Client: What surface does this nanobody cover? The target is a bacterial DUF2203 family protein: MRVFTLKEARDLLVKIKPIAEDIRHKKEELRNLYEELNAQEDELEQMYVKTRIKELEAQIKRHLARIEELGGVIKGLDPLLVDFLSEHNGRYIWLCWKEDEETIMYWHELNEGFAGRRPVEELEESETLF

The starting nanobody is: EVQLVESGGGLVQAGGSLRLSCVASGIKIYLYRMAWYRQPPGNERDWVATILLEITKYADSVKGRFTVSRDNAKNTLYLQMNSLEPEDTATYYCWDGQNGIWGQGTLVTVSS

Computed backbone of the complex, before any changes:
């Protein structure tokens, strides 16, 4: 698995953000299709909706594969969370990006998730505090 | 608040099957990276299986015997465990990889 500096991960966001925006639109369509499926009683219409769901999920899957090929790890889709493995003071951490954030502003421990996010400024301060 | 509640554990003979369930609240599991882990007695927690949309991955030790799936209407994650072996004895945990949230666990005991 690749290890990224904060700068490397932030530079990759230029390529990831357009993919993430398309995923955002497709997630909204997917939510609508699941609502339609739950409300539909006609068997033929249900099959049609299920087919559209499968096609949309496949499109999202291809986008996720593109992000992972770039080195991001997908942690979830609601919201879209992309983590990058990084190293700080001899230990591994996650640099964490959420789809509405301008850049990577947060990190968390390997064993934590979104709720454990802390500002990346802590990494710089730790390096300067000896 | 995200909550994960596992069920379906129990005592089963070697060669048998069980289906574990994990009912989620506070999230829509079809958009989350969900996983099953297990902790054998006296050992560390080991990854078993992961699902995100239709993408599934399995640990080598369970590949071909276990199947992870979901039911979106019930917001429930499943682990179908077939051809159980005594080495599968563990407490099984559901995990929300996005938020880092664990369920309480359900004990599976496989007797010879």
């Amino acid at each position: 698995m690749r290890v990224f500096t904060l700068k490397e991960a932030r530079d990759l966001l230029v390529k990831i953000k357009p993919i993430a925006e398309d995923i955002r639109h497709k997630k909204e369509e997917l939510r609508n299709l699941y609502e339609e499926l739950n409300a539909q009683e006609d068997e033929l219409e249900q099959m049609y909706v299920k087919t559209r769901i499968k096609e949309l999920e496949a499109q999202i899957k291809r986008h996720l594969a593109r992000i992972e090929e770039l080195g991001g790890v997908i942690k979830g889709l609601d919201p879209l969370l992309v983590d990058f493995l990084s190293e700080h003071n001899g230990r591994y951490i996650w640099l964490c990006w959420k789809e509405d954030e301008e850049t990577i502003m947060y990190w968390h421990e390997l064993n934590e998730g979104f709720a454990g996010r802390r500002p990346v400024e802590e990494l710089e301060e730790s390096e300067t505090l000896f | 608040e995200v909550q994960l509640v596992e069920s379906g554990g129990g005592l089963v003979q070697a060669g048998g099957s069980l289906r574990l369930s994990c009912v989620a609240s506070g999230i829509k599991i079809y958009l989350y990276r969900m996983a099953w882990y297990r902790q054998p007695p006296g050992n560390e927690r080991d990854w078993v299986a992961t699902i995100l949309l239709e993408i599934t991955k399995y640990a080598d030790s369970v590949k071909g015997r276990f199947t992870v799936s979901r039911d979106n209407a019930k917001n429930t994650l499943y682990l179908q465990m077939n051809s159980l072996e005594p080495e599968d004895t563990a407490t099984y945990y559901c995990w929300d990889g996005q938020n880092g949230i664990w369920g309480q666990g359900t004990l599976v005991t496989v007797s010879s």

Consultant: It covers a helical face bearing target L30, I60 and L64, the strand and loop from I74 to L81, and a loop around F114. Numbering is sequential along each chain, not by an antibody scheme. All structures and binding effects here are computed, reflecting a prediction model's view of the interface rather than measurement.

Client: What does L to E at position 31 do? This CDR1 leucine rests against target L77 and D78, with a backbone hydrogen bond to L77.

Consultant: Predicted binding is reduced, and the nanobody cannot be placed reliably. A carboxylate probably sits poorly beside nonpolar L77 and acidic D78.

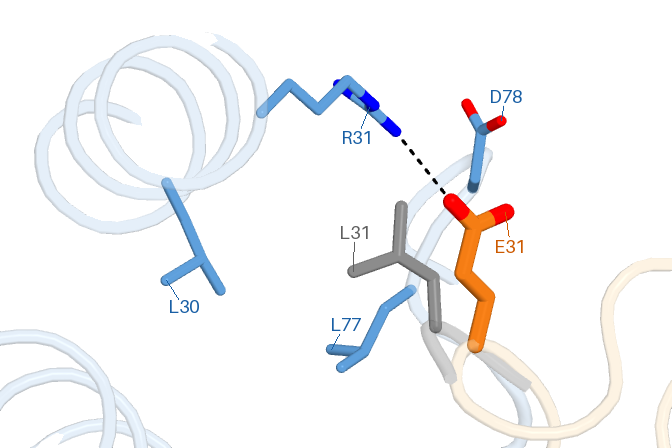
L to E at position 31 near target L77 and D78, with the old side chain gray, the new orange and target residues blue. In every panel, a dashed line is a polar contact in that particular model; the text counts only contacts that most of the models share.

Client: And Q to D at position 98, in CDR3? The glutamine contacts target K75, G76 and L81, and hydrogen-bonds to the backbone at G76 through P79 and F114.

Consultant: The calculation disfavors it and settles on no clear arrangement. Aspartate is shorter and lacks the amide's hydrogen-bond donor, which may explain why.

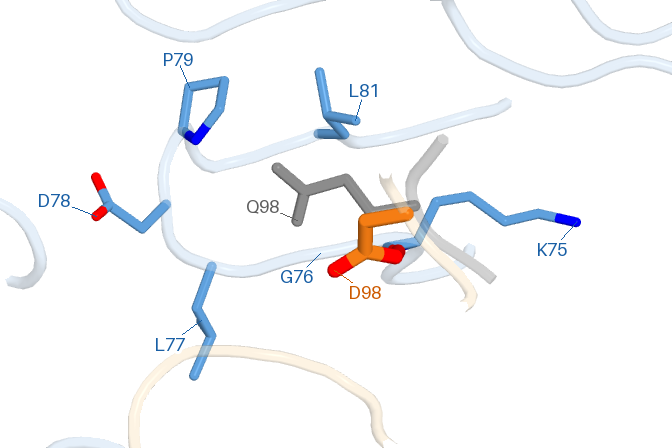
Q to D at position 98, beside target K75 through P79.

Client: What about N to P at position 99, which only grazes target G113, F114 and A115?

Consultant: Predicted affinity is lower, with the docking uncertain. Proline may distort the backbone beside binder Q98.

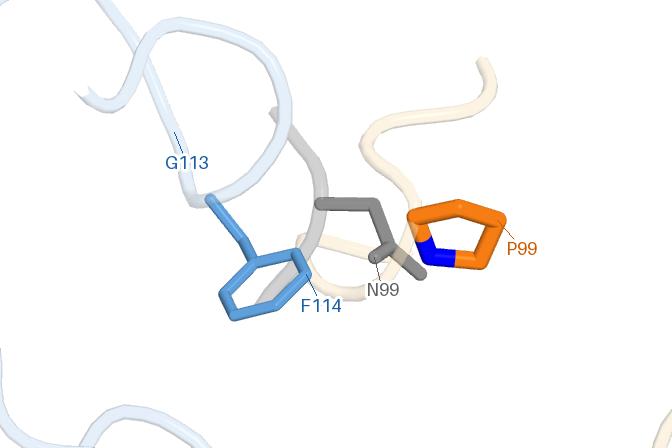
N to P at position 99, near target G113 and F114.

Client: In CDR2, L52 lies against target I74 and L77. How does L to D at position 52 fare?

Consultant: It is predicted to diminish binding, and no dependable complex emerges. Burying a charge against those hydrocarbon side chains is likely costly. The starting sequence remains the working design.

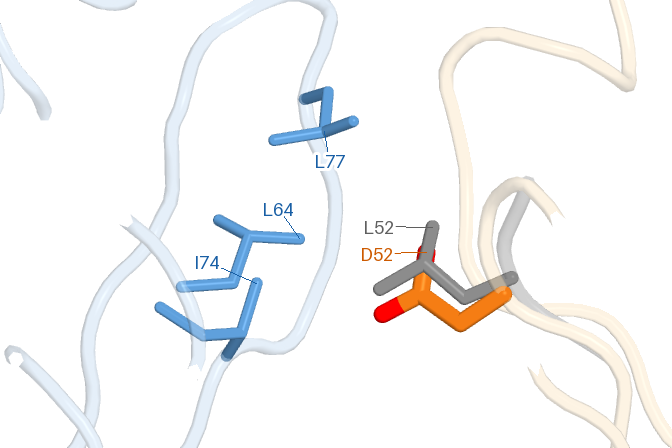
L to D at position 52, overlaid on the earlier pose near target I74 and L77.

Client: And L to W at position 31, replacing the leucine against target L77 and D78?

Consultant: Predicted binding is greatly improved, so this becomes the working design. Tryptophan keeps those contacts and the backbone bond while reaching target K27, L30 and R31. Its broad ring plausibly fills space between helix and loop. Binder Y30 also gains contact with target L30 and a hydrogen bond to E57, though binder Q98 loses its bond to P79.

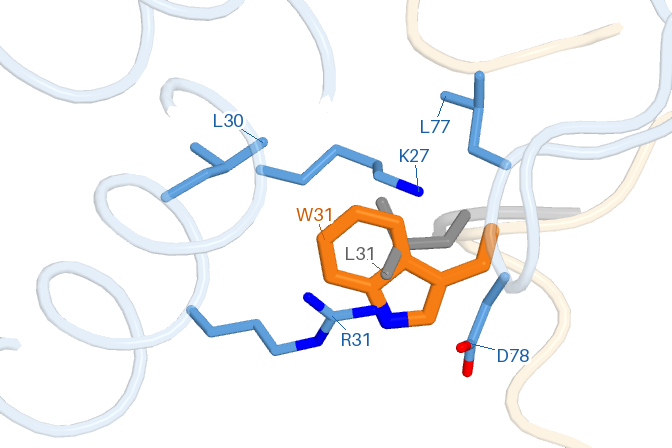
L to W at position 31, among target K27, L30, R31, L77 and D78.

Client: What happens with L to S at position 53, where leucine meets target I60 and L77?

Consultant: Predicted affinity is much lower, and the binding mode is unresolved. Small, polar serine probably leaves that greasy patch uncovered.

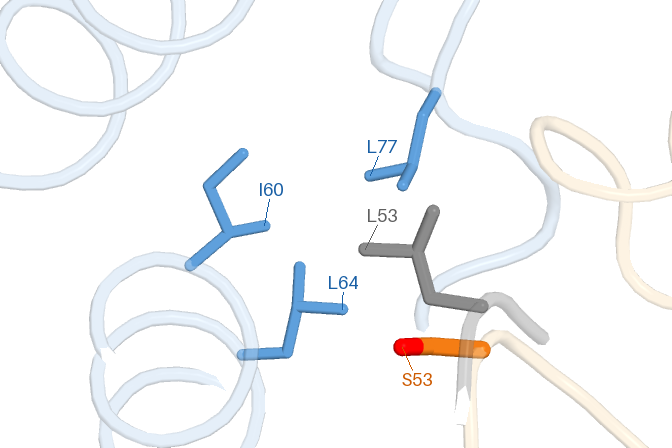
L to S at position 53, near target I60, L64 and L77.

Client: And Q to F at position 98? Glutamine now touches target G76 and L81, and bonds to the backbones of D78 and F114.

Consultant: This is favored by the calculation and joins the working design. The ring nestles among target K75, P79, L81 and F114, preserving the backbone bond to F114. Nonpolar burial apparently outweighs losing the D78 bond and binder Y30's contact with target Y34.

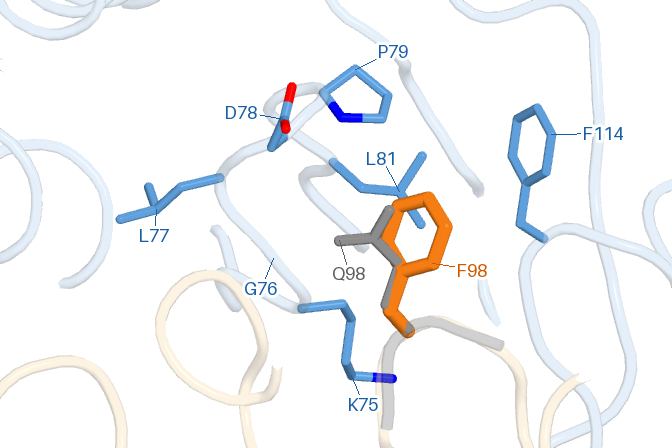
Q to F at position 98, among target K75, P79, L81 and F114.

Client: One trial combines R to P at position 33, G to Y at position 97 and N to K at position 99. R33 forms a salt bridge with target E68 and lies along K75, pairing backbones. G97 brushes target K75, and N99 brushes G113 and F114.

Consultant: Together they sharply reduce predicted binding, leaving no trustworthy placement. Proline has neither arginine's charge nor a backbone NH, making it a suspect, but this trial cannot separate the changes.

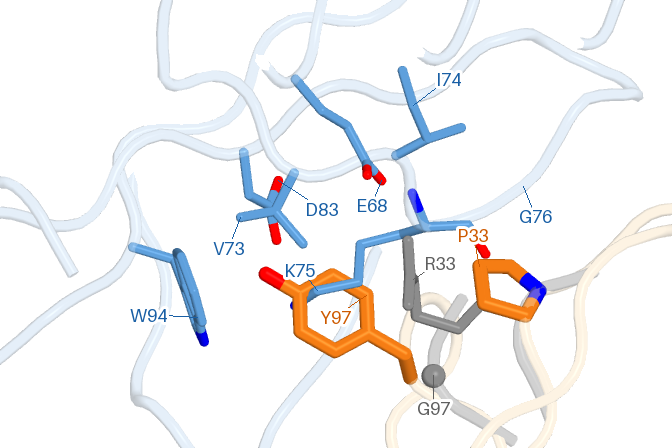
R to P at position 33 and G to Y at position 97, overlaid on the earlier pose near target E68 and K75.

Client: What about L to F at position 53, again at target I60 and L77?

Consultant: It is predicted to boost binding and is carried forward. Phenylalanine keeps both neighbors and adds target L30, E57 and L64, although binder W31 loses contact with L30 and binder L52 with L77. Alongside the serine trial, this suggests the helical face rewards hydrophobic bulk here.

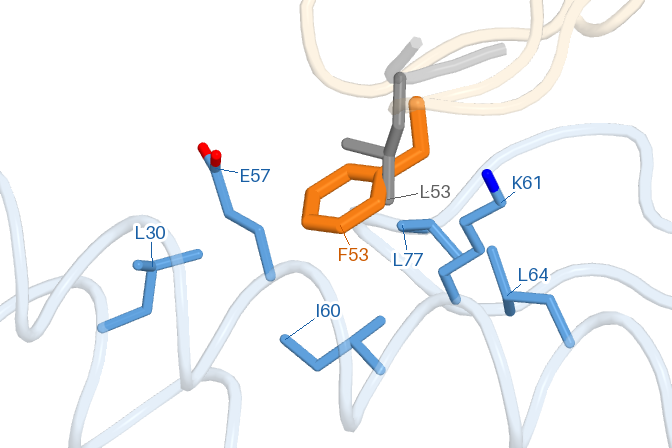
L to F at position 53, among target L30, E57, I60, L64 and L77.

Client: And F to L at position 98, replacing the ring among target K75, P79, L81 and F114?

Consultant: The calculation strongly disfavors it, so phenylalanine stays. Leucine retains only the contact and backbone bond with F114, and seems too small to span the site. Contacts gained by binder Y32 and L52 do not compensate.

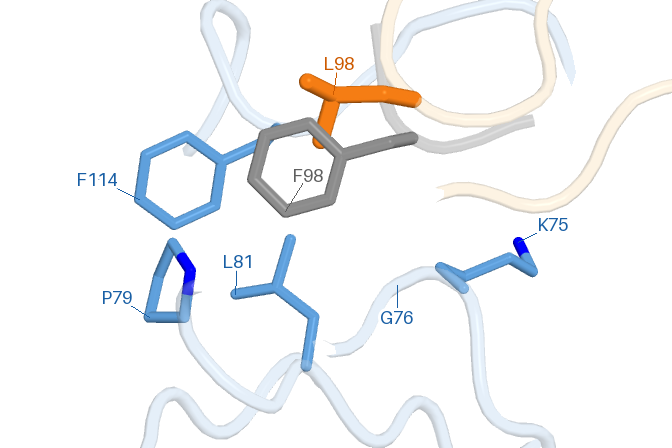
F to L at position 98, near target K75, P79, L81 and F114.

Client: How does G to Y at position 97 fare alone? Glycine hardly reaches target K75.

Consultant: Predicted binding is essentially unchanged, and glycine stays. Tyrosine leans on K75, and binder W95 meets target N111, without evident benefit. Tyrosine alone therefore seems not to explain the combined trial's outcome.

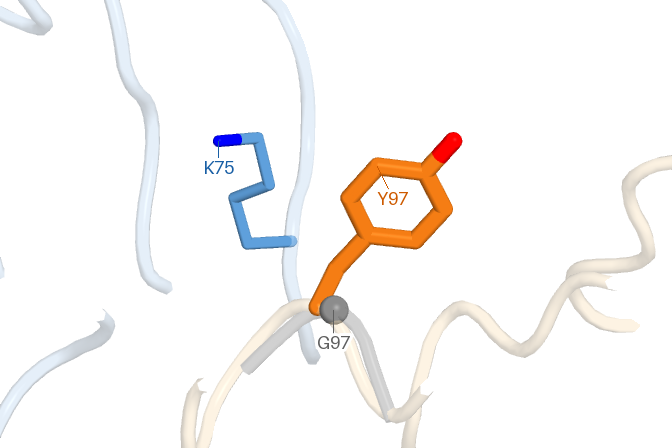
G to Y at position 97, beside target K75.

Client: Binder E54 touches the similarly charged target E57. What does E to D at position 54 do?

Consultant: Predicted affinity is lower. Aspartate withdraws from E57 and merely skims target K61, while binder Y30 loses target L30. The lost packing may matter more than any relief of repulsion.

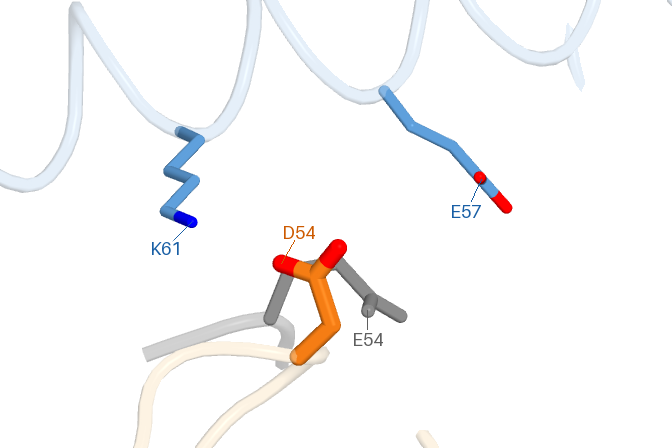
E to D at position 54, near target E57 and K61.

Client: What about I to V at position 29, Y to N at position 32 and G to A at position 97 together? I29 has no stable contact, Y32 touches target D78 and bonds to its backbone, and G97 grazes target K75.

Consultant: Predicted binding is improved, and all three enter the working design. V29 still makes no lasting contact, N32 skims target K75 and G76, and A97 skims K75 and G113. These contacts do not explain the gain, and no single change can be credited.

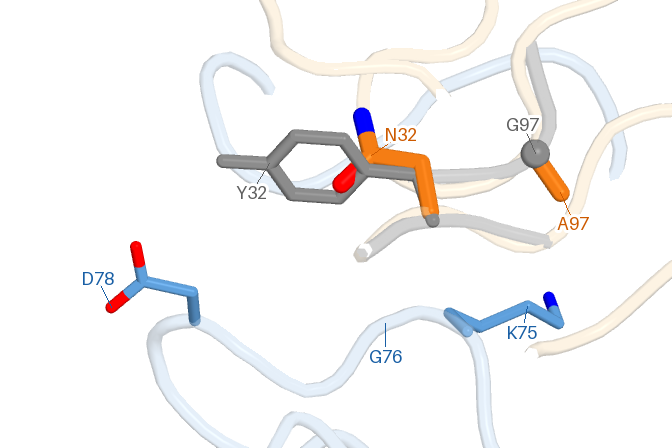
Y to N at position 32 and G to A at position 97, near target K75, G76 and D78.

Client: And I to L at position 55, which rests on target K61 and L64?

Consultant: The calculation has no real preference, so isoleucine stays. Leucine keeps only K61, suggesting this position's contact with L64 is dispensable.

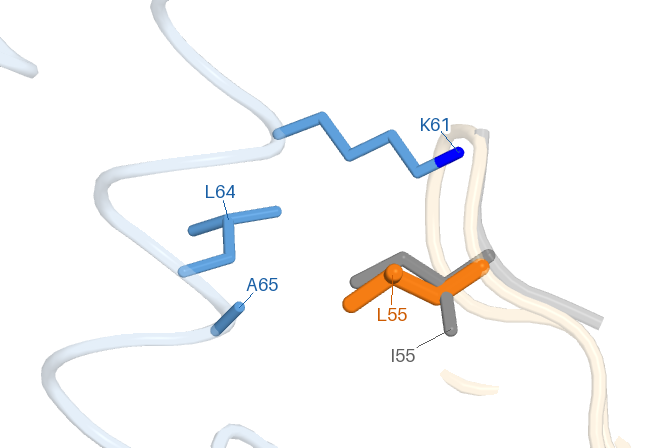
I to L at position 55, beside target K61 and L64.

Client: Binder G100 lightly touches target N111, E112 and G113. What comes of G to T at position 100?

Consultant: Predicted affinity is about the same, and glycine is retained. Threonine contacts N111 and E112 and hydrogen-bonds to the backbones of E112 and G113. Those bonds may merely replace bonds to water.

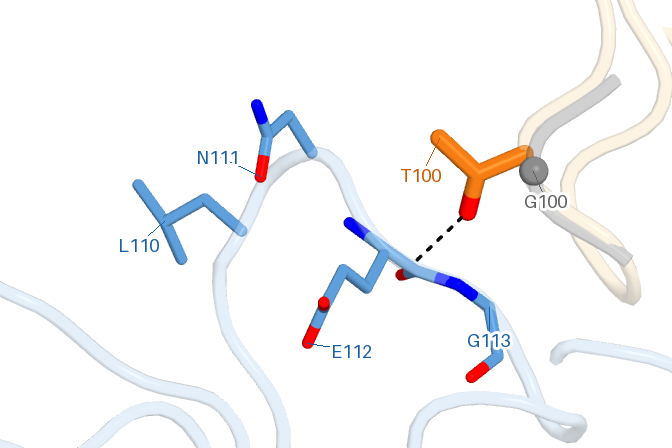
G to T at position 100, near target N111, E112 and G113.

Client: Consider W to I at position 31, R to K at position 33 and F to S at position 98. On the target, the tryptophan meets K27, L77 and D78; the arginine E68, I74 and K75; and the phenylalanine K75, P79, L81 and F114.

Consultant: The combination is predicted to diminish binding greatly. The nanobody shifts: I31 loses the backbone bond to L77, K33 loses the salt bridge, and S98 bonds to the target backbone from L77 to P79, abandoning F114. Binder Y30 and L52 lose contacts too, while N32 and F53 gain some. Losing both rings probably hurts, but individual effects are unresolved.

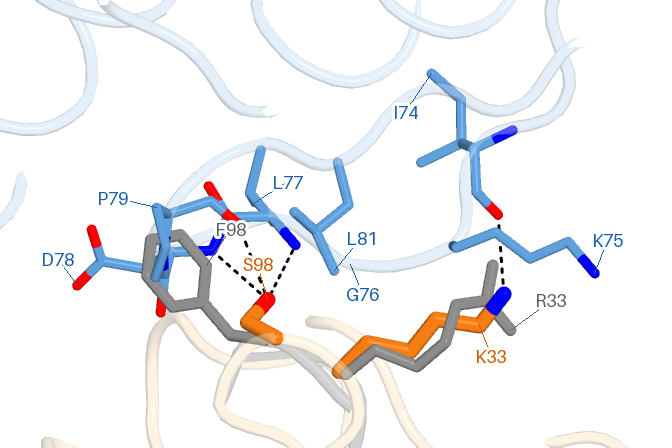
F to S at position 98 and R to K at position 33 near target I74 through P79, with the old binder overlaid on the new pose.

Client: And K to R at position 57, where the binder's lysine forms a salt bridge with target E68?

Consultant: Predicted binding is effectively unchanged, so lysine stays. Arginine makes the same bridge, suggesting either positive side chain serves.

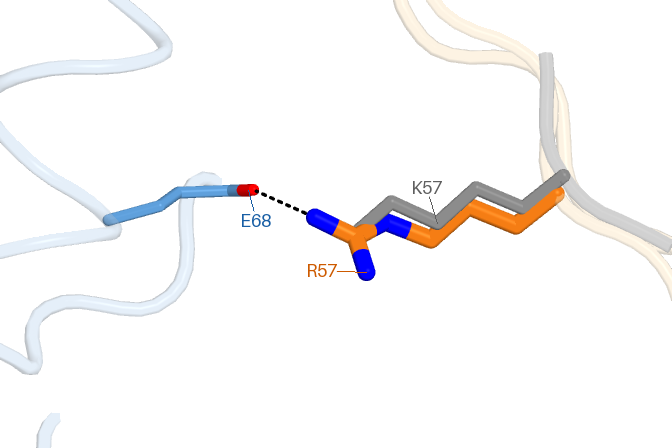
K to R at position 57, beside target E68.

Client: Which design comes out best overall?

Consultant: The working design with V29, W31, N32, F53, A97 and F98. Its interface is confidently modelled, and predicted binding is greatly improved over the start: EVQLVESGGGLVQAGGSLRLSCVASGIKVYWNRMAWYRQPPGNERDWVATILFEITKYADSVKGRFTVSRDNAKNTLYLQMNSLEPEDTATYYCWDAFNGIWGQGTLVTVSS

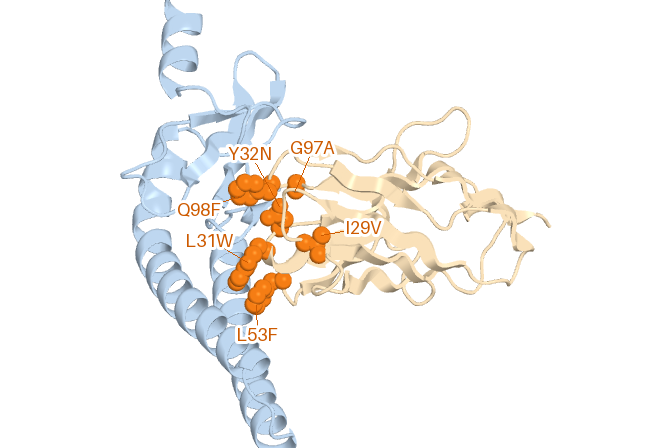
The final complex, with the target pale blue, the binder pale orange and side chains differing from the start as orange spheres.

Client: So what does this target want from a binder?

Consultant: The predictions favor aromatic anchors: binder W31 between target K27 and L77, F53 on the hydrophobic helical face, and F98 among target P79, L81 and F114. Around them, the favored design keeps nonpolar L52 against target I74 and L77, glutamate at 54, and positive charges at 33 and 57 facing target E68. Backbone bonds from binder positions 31, 33 and 98 accompany the packing.

Extra contacts from tyrosine at 97 or threonine at 100 bring no predicted gain. The calculations favor avoiding acids at 31, 52 and 98, smaller side chains at 53, 54 and 98, and proline at 99.